Design review of an antibody Fv against a Vibrionaceae pilin

The target was a pilin from Vibrionaceae, possibly a single domain of it: MNEWKKGLVLFSAMLSPLAMADWQVDVNFEIDRAGKHQRAQSSVSLIPGEETILFENSQQHGVLIGKAELLEVTADEVKISLLIQEQCSDGKWRTIMSPVVQAGLNAPTSIECANTQRDELASLKVEITSV

The starting Fv, with heavy (H:) and light (L:) chains each numbered sequentially: VH: DVQLQESGPSLVKPSQTLSLTCSVTGDVDPEDSWSWIRKFPGNRLEYMGYVYDDGDPTYNPSLKSRISITRDTSKNQYYLDLNSVTTEDTATYYCANYKGTYWGQGTLVTVSA VL: DIVLTQSPATLSVTPGNSVSLSCRASQSVIDVLHWYQQKSHESPRLLIKYADERLSGIPSRFRGRGRGTRFRLSINSVETEDFGMYFCQQRMFGKNTFGGGTKLEIK

Predicted structure:
């Protein structure tokens, strides 16, 4: 059992029946809360204009969810909105990260942020490919 | 207000296991994490590892094969075991909370034949 | 491992003068960089957390700054009680390391 990993949830990608390119996102998310580590990773297909769940961790300290939506697709680049949220005990959602990434295909992007008031450090690594 | 006290032997022979206890008293946060740090002769600090509130430890990779950090929540005690010591493990050993705001006074452990 | 390199190793200063201590990280630690003071026969004392946040009770002559890989601790108008060792520490994702320290001593 990985001592630093809890609640990894994998989501099945929906296959598109259309004869057009499928977009796949590979996500590695890591969060540290005063020494407690959690990781989530996912490889899912995206449908432009639709919000897709990347991962959902429903263990111990609430629900940690990652979501993505393709906003724009051009010949060389994609624009993707990502949202990492935690559901608190009162049922309200708190945003950990909400980056909008504009990147080329097969070009990993890494985003890190710290919330010093919560002793939180988060890292999100994203790579988008066309199938 | 939190107070930490290290206890254990001051002299350990090479190849033995070094075992130390950190006793924590006062207004202890049950969700805090507790660390072990050592200071070598020559004033170098080494972070050894910590244990989280659920007993989940994280170790310095250079020590990972020899170190164990555990806790007894009912006693507010935290333990360091370091196996197969050599004279290079001679140091002052400190316990501290993860955030580094509370430290014990430190205990000198000499590893000598 | 993230290596923290502190310089200078020893800094001699006349009380009343100001100093700046350096800590360089081998890779970015954002602002997850903390400063400790350790006087002879004492335990380390946390002075500054997250690069620039002084803890309660720390004199305002201590100031931290930096982000990424380059950090400094300034002590304006050094007092005799300030002499001792100073360490930086990073805590990126629980992979905690200390710098090698700077000894601040009387000139």
């Amino acid at each position: 059992m990985n001592e630093w990993k809890k609640g990894l949830v994998l989501f099945s990608a929906m296959l598109s029946p259309l004869a057009m390119a499928d977009w796949q996102v590979d996500v590695n998310f890591e969060i540290d809360r005063a020494g407690k580590h959690q990781r989530a990773q996912s490889s899912v297909s995206l449908i432009p204009g639709e919000e897709t769940i990347l991962f959902e961790n429903s263990q111990q300290h609430g629900v940690l969810i990652g979501k993505a939506e393709l906003l724009e697709v051009t010949a060389d680049e994609v624009k993707i909105s990502l949202l990492i949220q935690e559901q608190c005990s009162d049922g309200k959602w708190r945003t950990i990260m909400s980056p909008v990434v504009q990147a080329g295909l097969n070009a990993p992007t890494s985003i890190e942020c710290a919330n010093t008031q919560r002793d939180e450090l988060a890292s999100l690594k994203v790579e988008i490919t066309s199938v | 207000d939190v107070q930490l006290q290290e206890s254990g032997p001051s002299l350990v022979k090479p190849s033995q296991t070094l075992s130390l206890t950190c006793s924590v008293t006062g207004d202890v946060d049950p969700e805090d994490s507790w660390s072990w740090i050592r200071k070598f002769p020559g004033n170098r600090l080494e972070y050894m590892g910590y244990v989280y509130d659920d007993g989940d430890p994280t170790y310095n990779p250079s020590l990972k094969s020899r170190i164990s950090i555990t806790r007894d929540t009912s006693k507010n005690q935290y333990y360091l075991d370091l196996n197969s010591v050599t004279t290079e493990d001679t140091a002052t050993y400190y316990c501290a909370n993860y955030k580094g705001t509370y430290w014990g006074q430190g205990t000198l452990v000499t590893v000598s034949a | 491992d993230i290596v923290l390199t502190q310089s200078p190793a020893t800094l001699s200063v006349t009380p009343g003068n100001s100093v700046s201590l350096s800590c360089r990280a081998s890779q970015s630690v954002i602002d997850v960089l903390h400063w400790y003071q350790q006087k002879s026969h004492e335990s380390p004392r946390l002075l500054i957390k997250y690069a620039d946040e002084r803890l309660s009770g720390i004199p305002s002559r201590f100031r931290g700054r930096g982000r990424g890989t380059r950090f400094r601790l300034s002590i304006n108008s050094v007092e005799t009680e300030d002499f001792g060792m100073y360490f930086c520490q990073q805590r990126m994702f629980g992979k905690n390391t200390f710098g090698g320290g700077t000894k601040l001593e009387i000139k």

All structures here, and all gains, losses and ties, were computed rather than measured.

The first variant put tyrosine in place of H:Asp56, in CDR-H2, and ranked far worse than the starting design. The aspartate had made no lasting contact with the pilin, yet the mutant could not be placed on the target with confidence. The contacts did not explain this, and the starting design remained the parent.

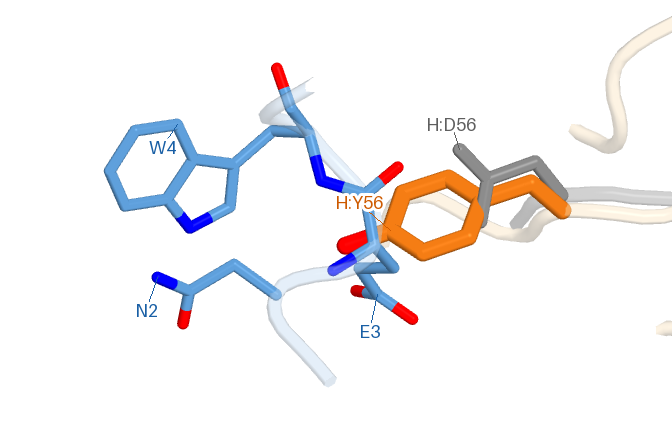
Tyrosine (orange) in place of H:Asp56 (gray), laid onto the parent's pose, with target residues Asn2, Glu3 and Trp4 in blue. In every panel, a dashed line is a polar contact in that particular model; the discussion ignores those that don't recur across predictions.

Leucine in place of H:Tyr98, in CDR-H3, together with glutamine in place of L:Gly94, in CDR-L3, also ranked far worse. In the parent, the tyrosine lay against the target's Ala34 and Gly35, and the glycine's backbone hydrogen-bonded to the target's His37. The variant had no reliable binding mode. Leucine may have covered that small-residue loop less well than a flat ring, or glutamine may have restricted a backbone that needed glycine's freedom.

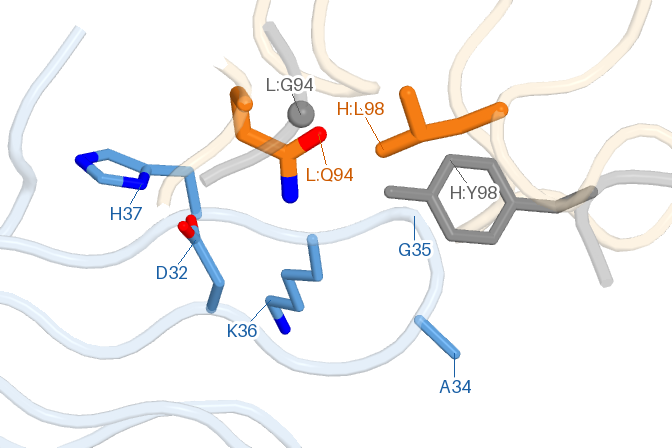
Leucine at H:98 and glutamine at L:94, with target Asp32 and Ala34 through His37.

Next came phenylalanine in place of H:Asp56 and glutamine in place of L:Phe93, a pair that ranked far worse. L:Phe93 had spread across the target's Glu30, Asp32, His37, Leu121, Ala122 and Ser123, with a backbone hydrogen bond to His37. No trustworthy complex emerged. Losing that broad ring contact was a plausible cause, but an aromatic residue at H:56 had already caused a similar drop by itself.

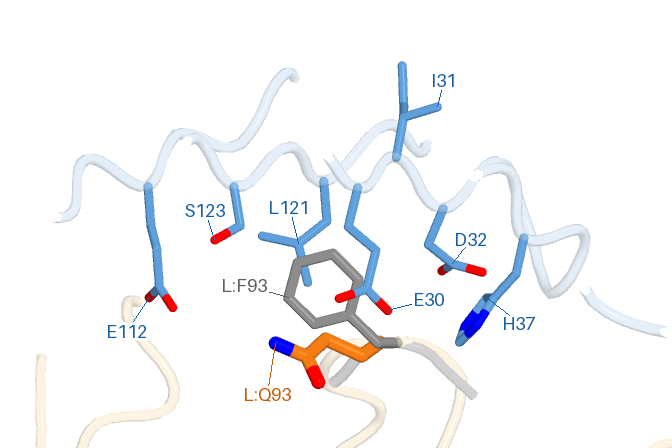
Glutamine at L:93, laid onto the parent's pose, with target residues including Glu30, Asp32, His37 and Leu121.

With alanine in place of H:Ser33, in CDR-H1, the design ranked about the same. The serine had only grazed the target's Ala34, and alanine made no persistent contact, so the hydroxyl seemed to contribute little. The parent was kept.

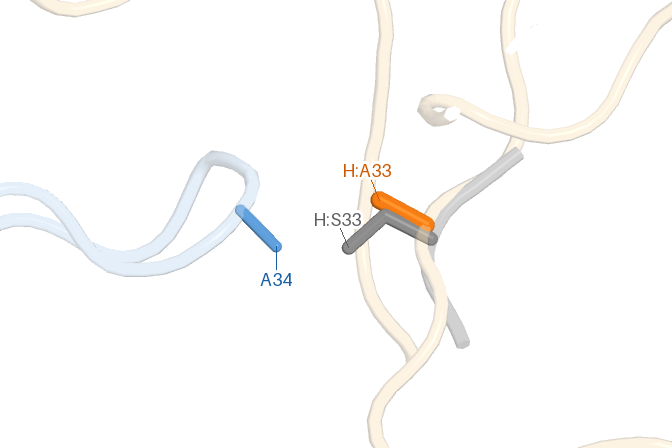
Alanine at H:33, with target Ala34.

Leucine in place of L:Ile30, in CDR-L1, ranked better. Isoleucine had just brushed the target's Glu112, Cys113 and Leu121, whereas leucine settled against Glu112 and Cys113. Leucine branches one carbon farther from the backbone, which probably let the same hydrophobic bulk fit this strand more closely. This variant became the parent.

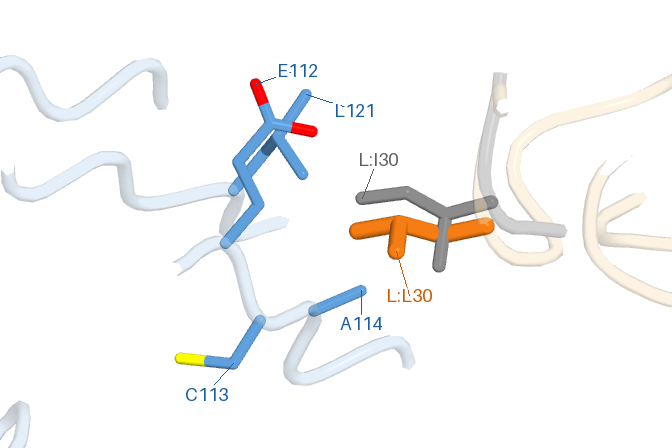
Leucine at L:30, with target Glu112, Cys113, Ala114 and Leu121.

A variant with phenylalanine in place of H:Ser33 and alanine in place of H:Tyr98 ranked far worse than the new parent. Both original residues had faced the target's Ala34, the tyrosine also covering Gly35, and the mutant's position on the pilin was uncertain. The new ring may have crowded the loop, or removing the old one may have left it unsupported.

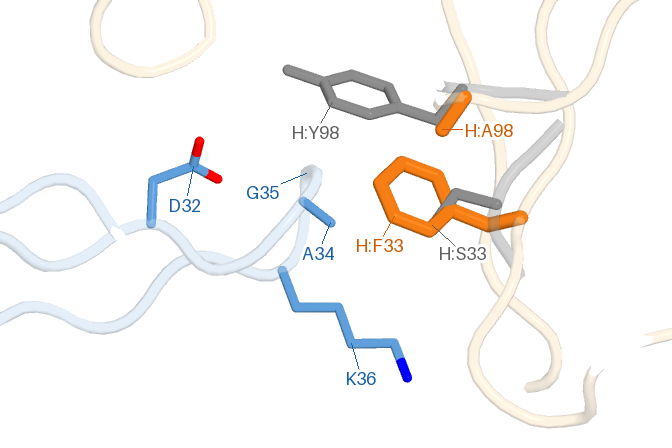
Phenylalanine at H:33 and alanine at H:98, laid onto the parent's pose, with target Asp32, Ala34, Gly35 and Lys36.

Tyrosine in place of H:Glu31, threonine in place of H:Tyr52, serine in place of H:Tyr98 and histidine in place of L:Phe93 together ranked far worse. In the parent, the backbone of H:Glu31 hydrogen-bonded to the target's Lys36, the two tyrosines lined the target's Ala34 to Lys36, and L:Phe93 covered the patch around Glu30 and Leu121. The variant gave no dependable pose. Replacing so many contacting rings with smaller or more polar groups probably cost too much, though no single mutation could be blamed.

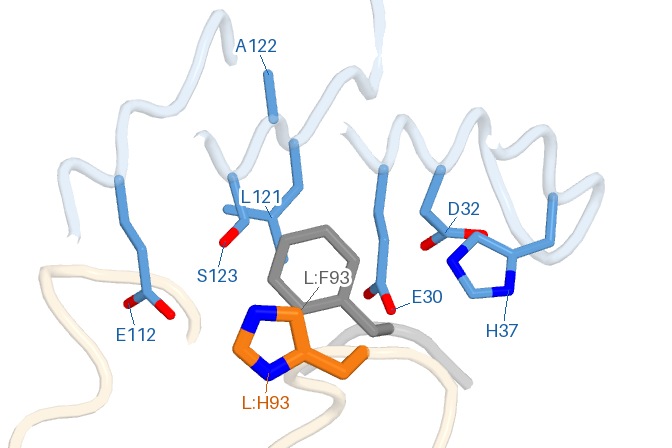
Histidine at L:93, laid onto the parent's pose, with target residues including Glu30, Asp32, Leu121 and Ser123.

Tyrosine in place of H:Thr58, in CDR-H2, ranked far worse on its own. The threonine had not engaged the target in any consistent way, and the mutant could not be docked convincingly. No lost contact accounted for the drop, although the larger ring may have fitted poorly among its neighbours in this parent.

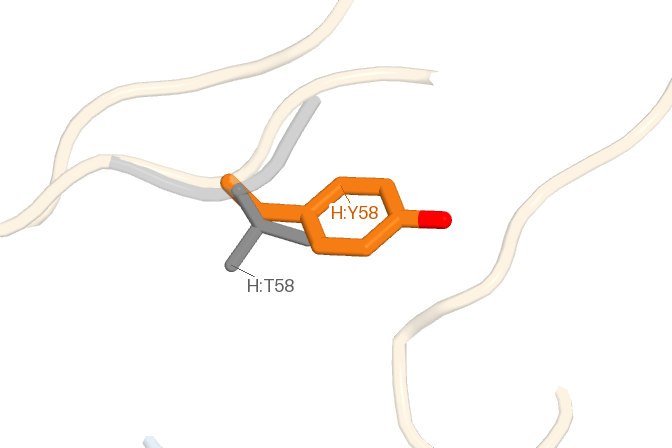
Tyrosine at H:58, laid onto the parent's pose, with no target residue close enough to be drawn.

The design ranked better with alanine in place of H:Ser33 and arginine in place of H:Lys99, in CDR-H3. Alanine again gave up the faint touch on the target's Ala34. Arginine kept the salt bridge that lysine had made with the target's Asp119, and H:Asp54 gained one with the target's Lys36. Because the alanine alone had been neutral in the starting design, arginine was the likelier source of the gain, perhaps because its flat guanidinium group pairs well with a carboxylate. Both mutations were carried forward.

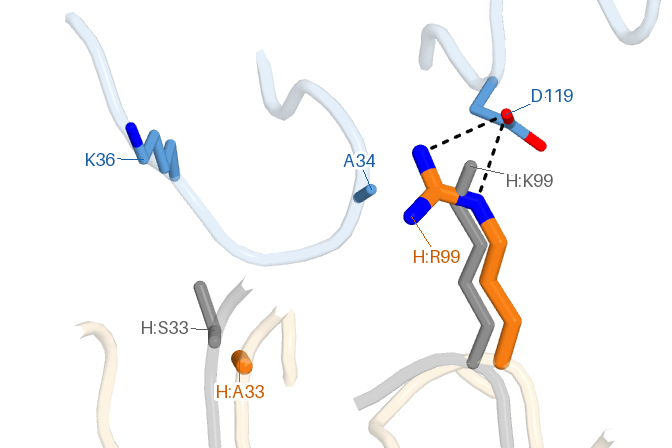
Arginine at H:99 and alanine at H:33, with target Ala34, Lys36 and Asp119.

Another variant combined valine in place of H:Tyr52, histidine in place of L:Leu30, glutamine in place of L:Tyr50 and histidine in place of L:Phe93. It ranked far worse. In the parent, H:Tyr52 lay along the target's Ala34 to Lys36 and hydrogen-bonded to the Ala34 backbone. L:Leu30 met the target's Glu112 to Ala114, L:Tyr50 rested on Thr116 and hydrogen-bonded to Asp119, and L:Phe93 held its usual patch. With all of these altered, no credible complex was predicted and the individual effects could not be separated.

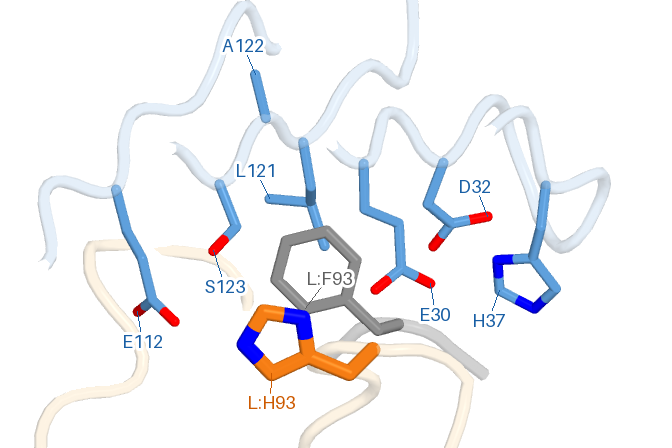
Histidine at L:93, laid onto the parent's pose, with target residues including Glu30, His37, Leu121 and Ala122.

Histidine in place of H:Tyr50, aspartate in place of H:Tyr52, tyrosine in place of H:Thr58 and glutamine in place of L:Glu53 ranked better as a set. H:His50 still lay against the target's Gly35 and hydrogen-bonded to its backbone, but gave up the tyrosine's bond to His37. H:Tyr58 now leaned on His37 and bonded to its backbone. H:Asp52 lost the old contacts with Ala34 and Gly35 while staying against Lys36, which gained a salt bridge from H:Asp53. L:Gln53 preserved the hydrogen bond to the target's Thr116, and L:Phe93 lost contact with Asp32.

Tyrosine at H:58 had done badly alone in an earlier parent, so its effect evidently depended on context. The smaller residues at H:50 and H:52 may have made room for it, while the more acidic loop may have suited the target's lysine. All four mutations passed into the new parent, with none individually credited.

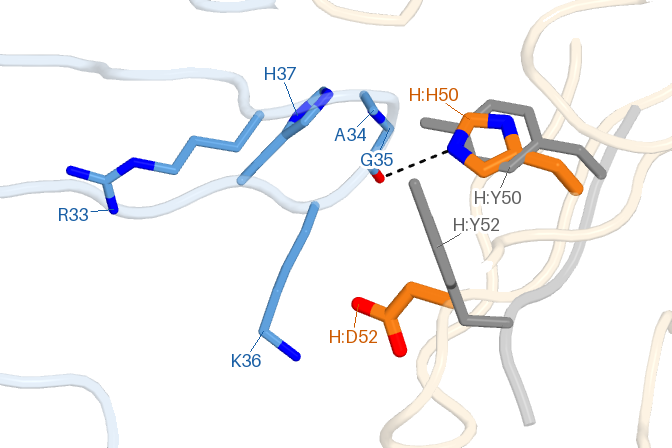
Aspartate at H:52 and histidine at H:50, with target Arg33 through His37.

Tryptophan in place of H:Tyr98, paired with alanine in place of L:Tyr50, ranked worse. Tryptophan covered the target's Ala34 and Gly35 as tyrosine had. Alanine still touched Thr116 but could not hydrogen-bond to Asp119. That missing bond was the most visible cost, although the bulkier tryptophan may have contributed. The ranking fell even though L:Phe93 gained contact with the target's His37 and the L:Gly94 backbone bonded to its Asp32.

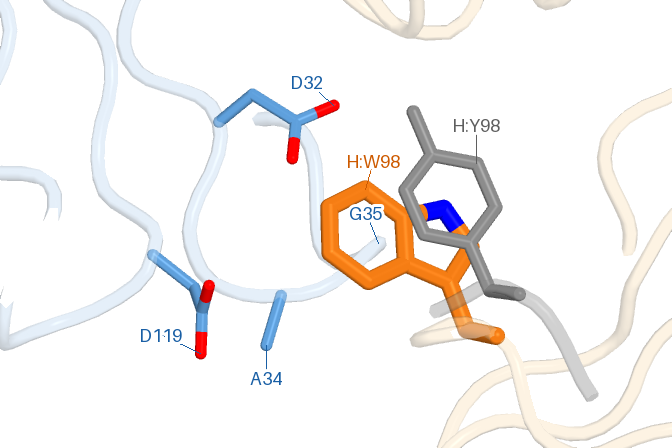
Tryptophan at H:98, with target Asp32, Ala34, Gly35 and Asp119.

The ranking was also worse with lysine in place of H:Tyr58 and tyrosine in place of H:Arg99. Lysine only skimmed the target's His37, losing the ring contact and the backbone hydrogen bond. Tyrosine at H:99 lay against the target's Ala34 and Asp119 but had no charge for a salt bridge. Either loss could have outweighed a new bond between the L:Gly94 backbone and the target's Asp32.

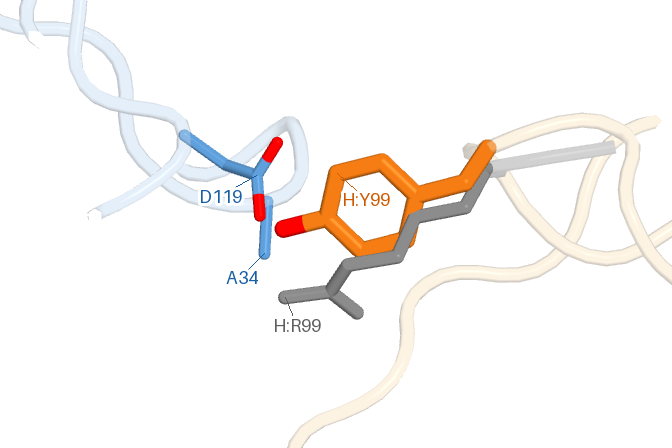
Tyrosine at H:99, with target Ala34 and Asp119.

Tyrosine in place of H:His50, threonine in place of H:Tyr58, lysine in place of H:Arg99 and glutamate in place of L:Gln53, all reversions to the starting residues, ranked worse. H:Tyr50 regained its hydrogen bond to the target's His37, and L:Phe93 recovered contact with Asp32 and its backbone bond to His37. The salt bridge to Asp119 and the bond to Thr116 survived. However, H:Thr58 fell out of contact with His37, and H:Asp52 no longer rested against Lys36. This suggested that the aspartate worked best alongside the residues that had been reverted.

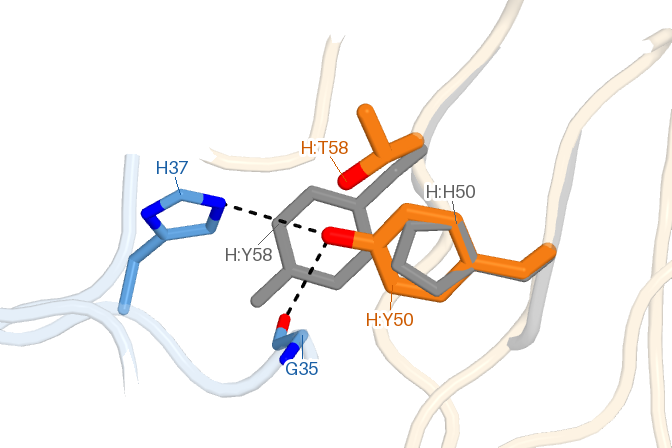
Tyrosine at H:50 and threonine at H:58, with the parent laid onto the variant's pose and target Gly35 and His37 drawn.

A variant with isoleucine in place of H:Tyr58, serine in place of H:Arg99, lysine in place of L:Gln53 and lysine in place of L:Met92 ranked far worse. Isoleucine stayed against the target's His37 without the hydrogen bond, serine lost the link to Asp119, and L:Lys53 made only a glancing contact with Thr116. L:Lys92 kept methionine's contact with the target's Leu121 and added a salt bridge to Glu112, while L:Phe93 picked up His37. These gains apparently could not offset the polar bonds lost across the interface.

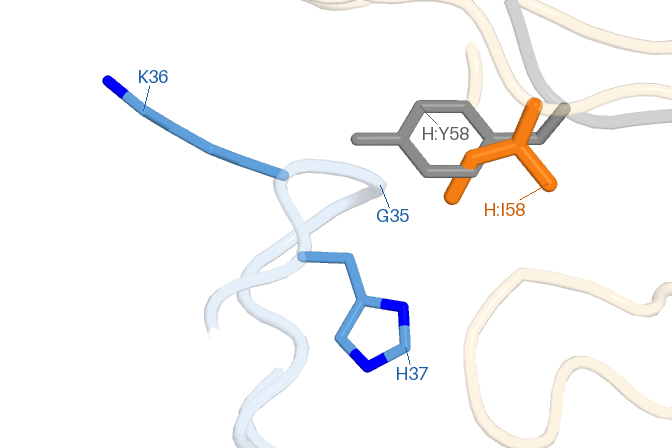
Isoleucine at H:58, with target Gly35, Lys36 and His37.

The best design overall carried H:Ala33, H:His50, H:Asp52, H:Tyr58, H:Arg99, L:Leu30 and L:Gln53. It ranked far better than the start, and its interface was predicted with moderate confidence.

Its sequence was: VH: DVQLQESGPSLVKPSQTLSLTCSVTGDVDPEDAWSWIRKFPGNRLEYMGHVDDDGDPYYNPSLKSRISITRDTSKNQYYLDLNSVTTEDTATYYCANYRGTYWGQGTLVTVSA VL: DIVLTQSPATLSVTPGNSVSLSCRASQSVLDVLHWYQQKSHESPRLLIKYADQRLSGIPSRFRGRGRGTRFRLSINSVETEDFGMYFCQQRMFGKNTFGGGTKLEIK

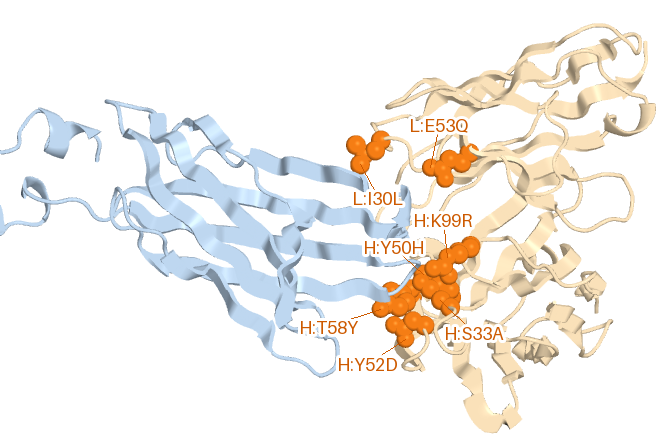
The final complex, with the target in pale blue, the binder in pale orange and side chains that differ from the start as orange spheres.

The predictions favored a binder that held the target's Ala34 to His37 with the heavy chain: an aromatic ring at H:98 over Ala34 and Gly35, histidine at H:50 bonding to the Gly35 backbone, aspartates at H:52 to H:54 around Lys36, and tyrosine at H:58 against His37. At the target's Asp119 they favored a positive charge at H:99, probably best supplied by arginine, and a hydrogen bond from L:Tyr50, with glutamine at L:53 bonding to nearby Thr116. Hydrophobic light-chain residues completed the site, with L:Leu30 on the target's Glu112 and Cys113, L:Val32 and L:Met92 on Leu121, and L:Phe93 across Glu30 and Leu121 to Ser123.

The clearest things to avoid were tyrosine at H:56 and tyrosine at H:58 without its accompanying changes. Variants that removed the ring at H:98, replaced L:Phe93 with a polar residue or gave up a bond to the target's Asp119 also consistently ranked worse, though each carried other mutations, so those cautions were less certain.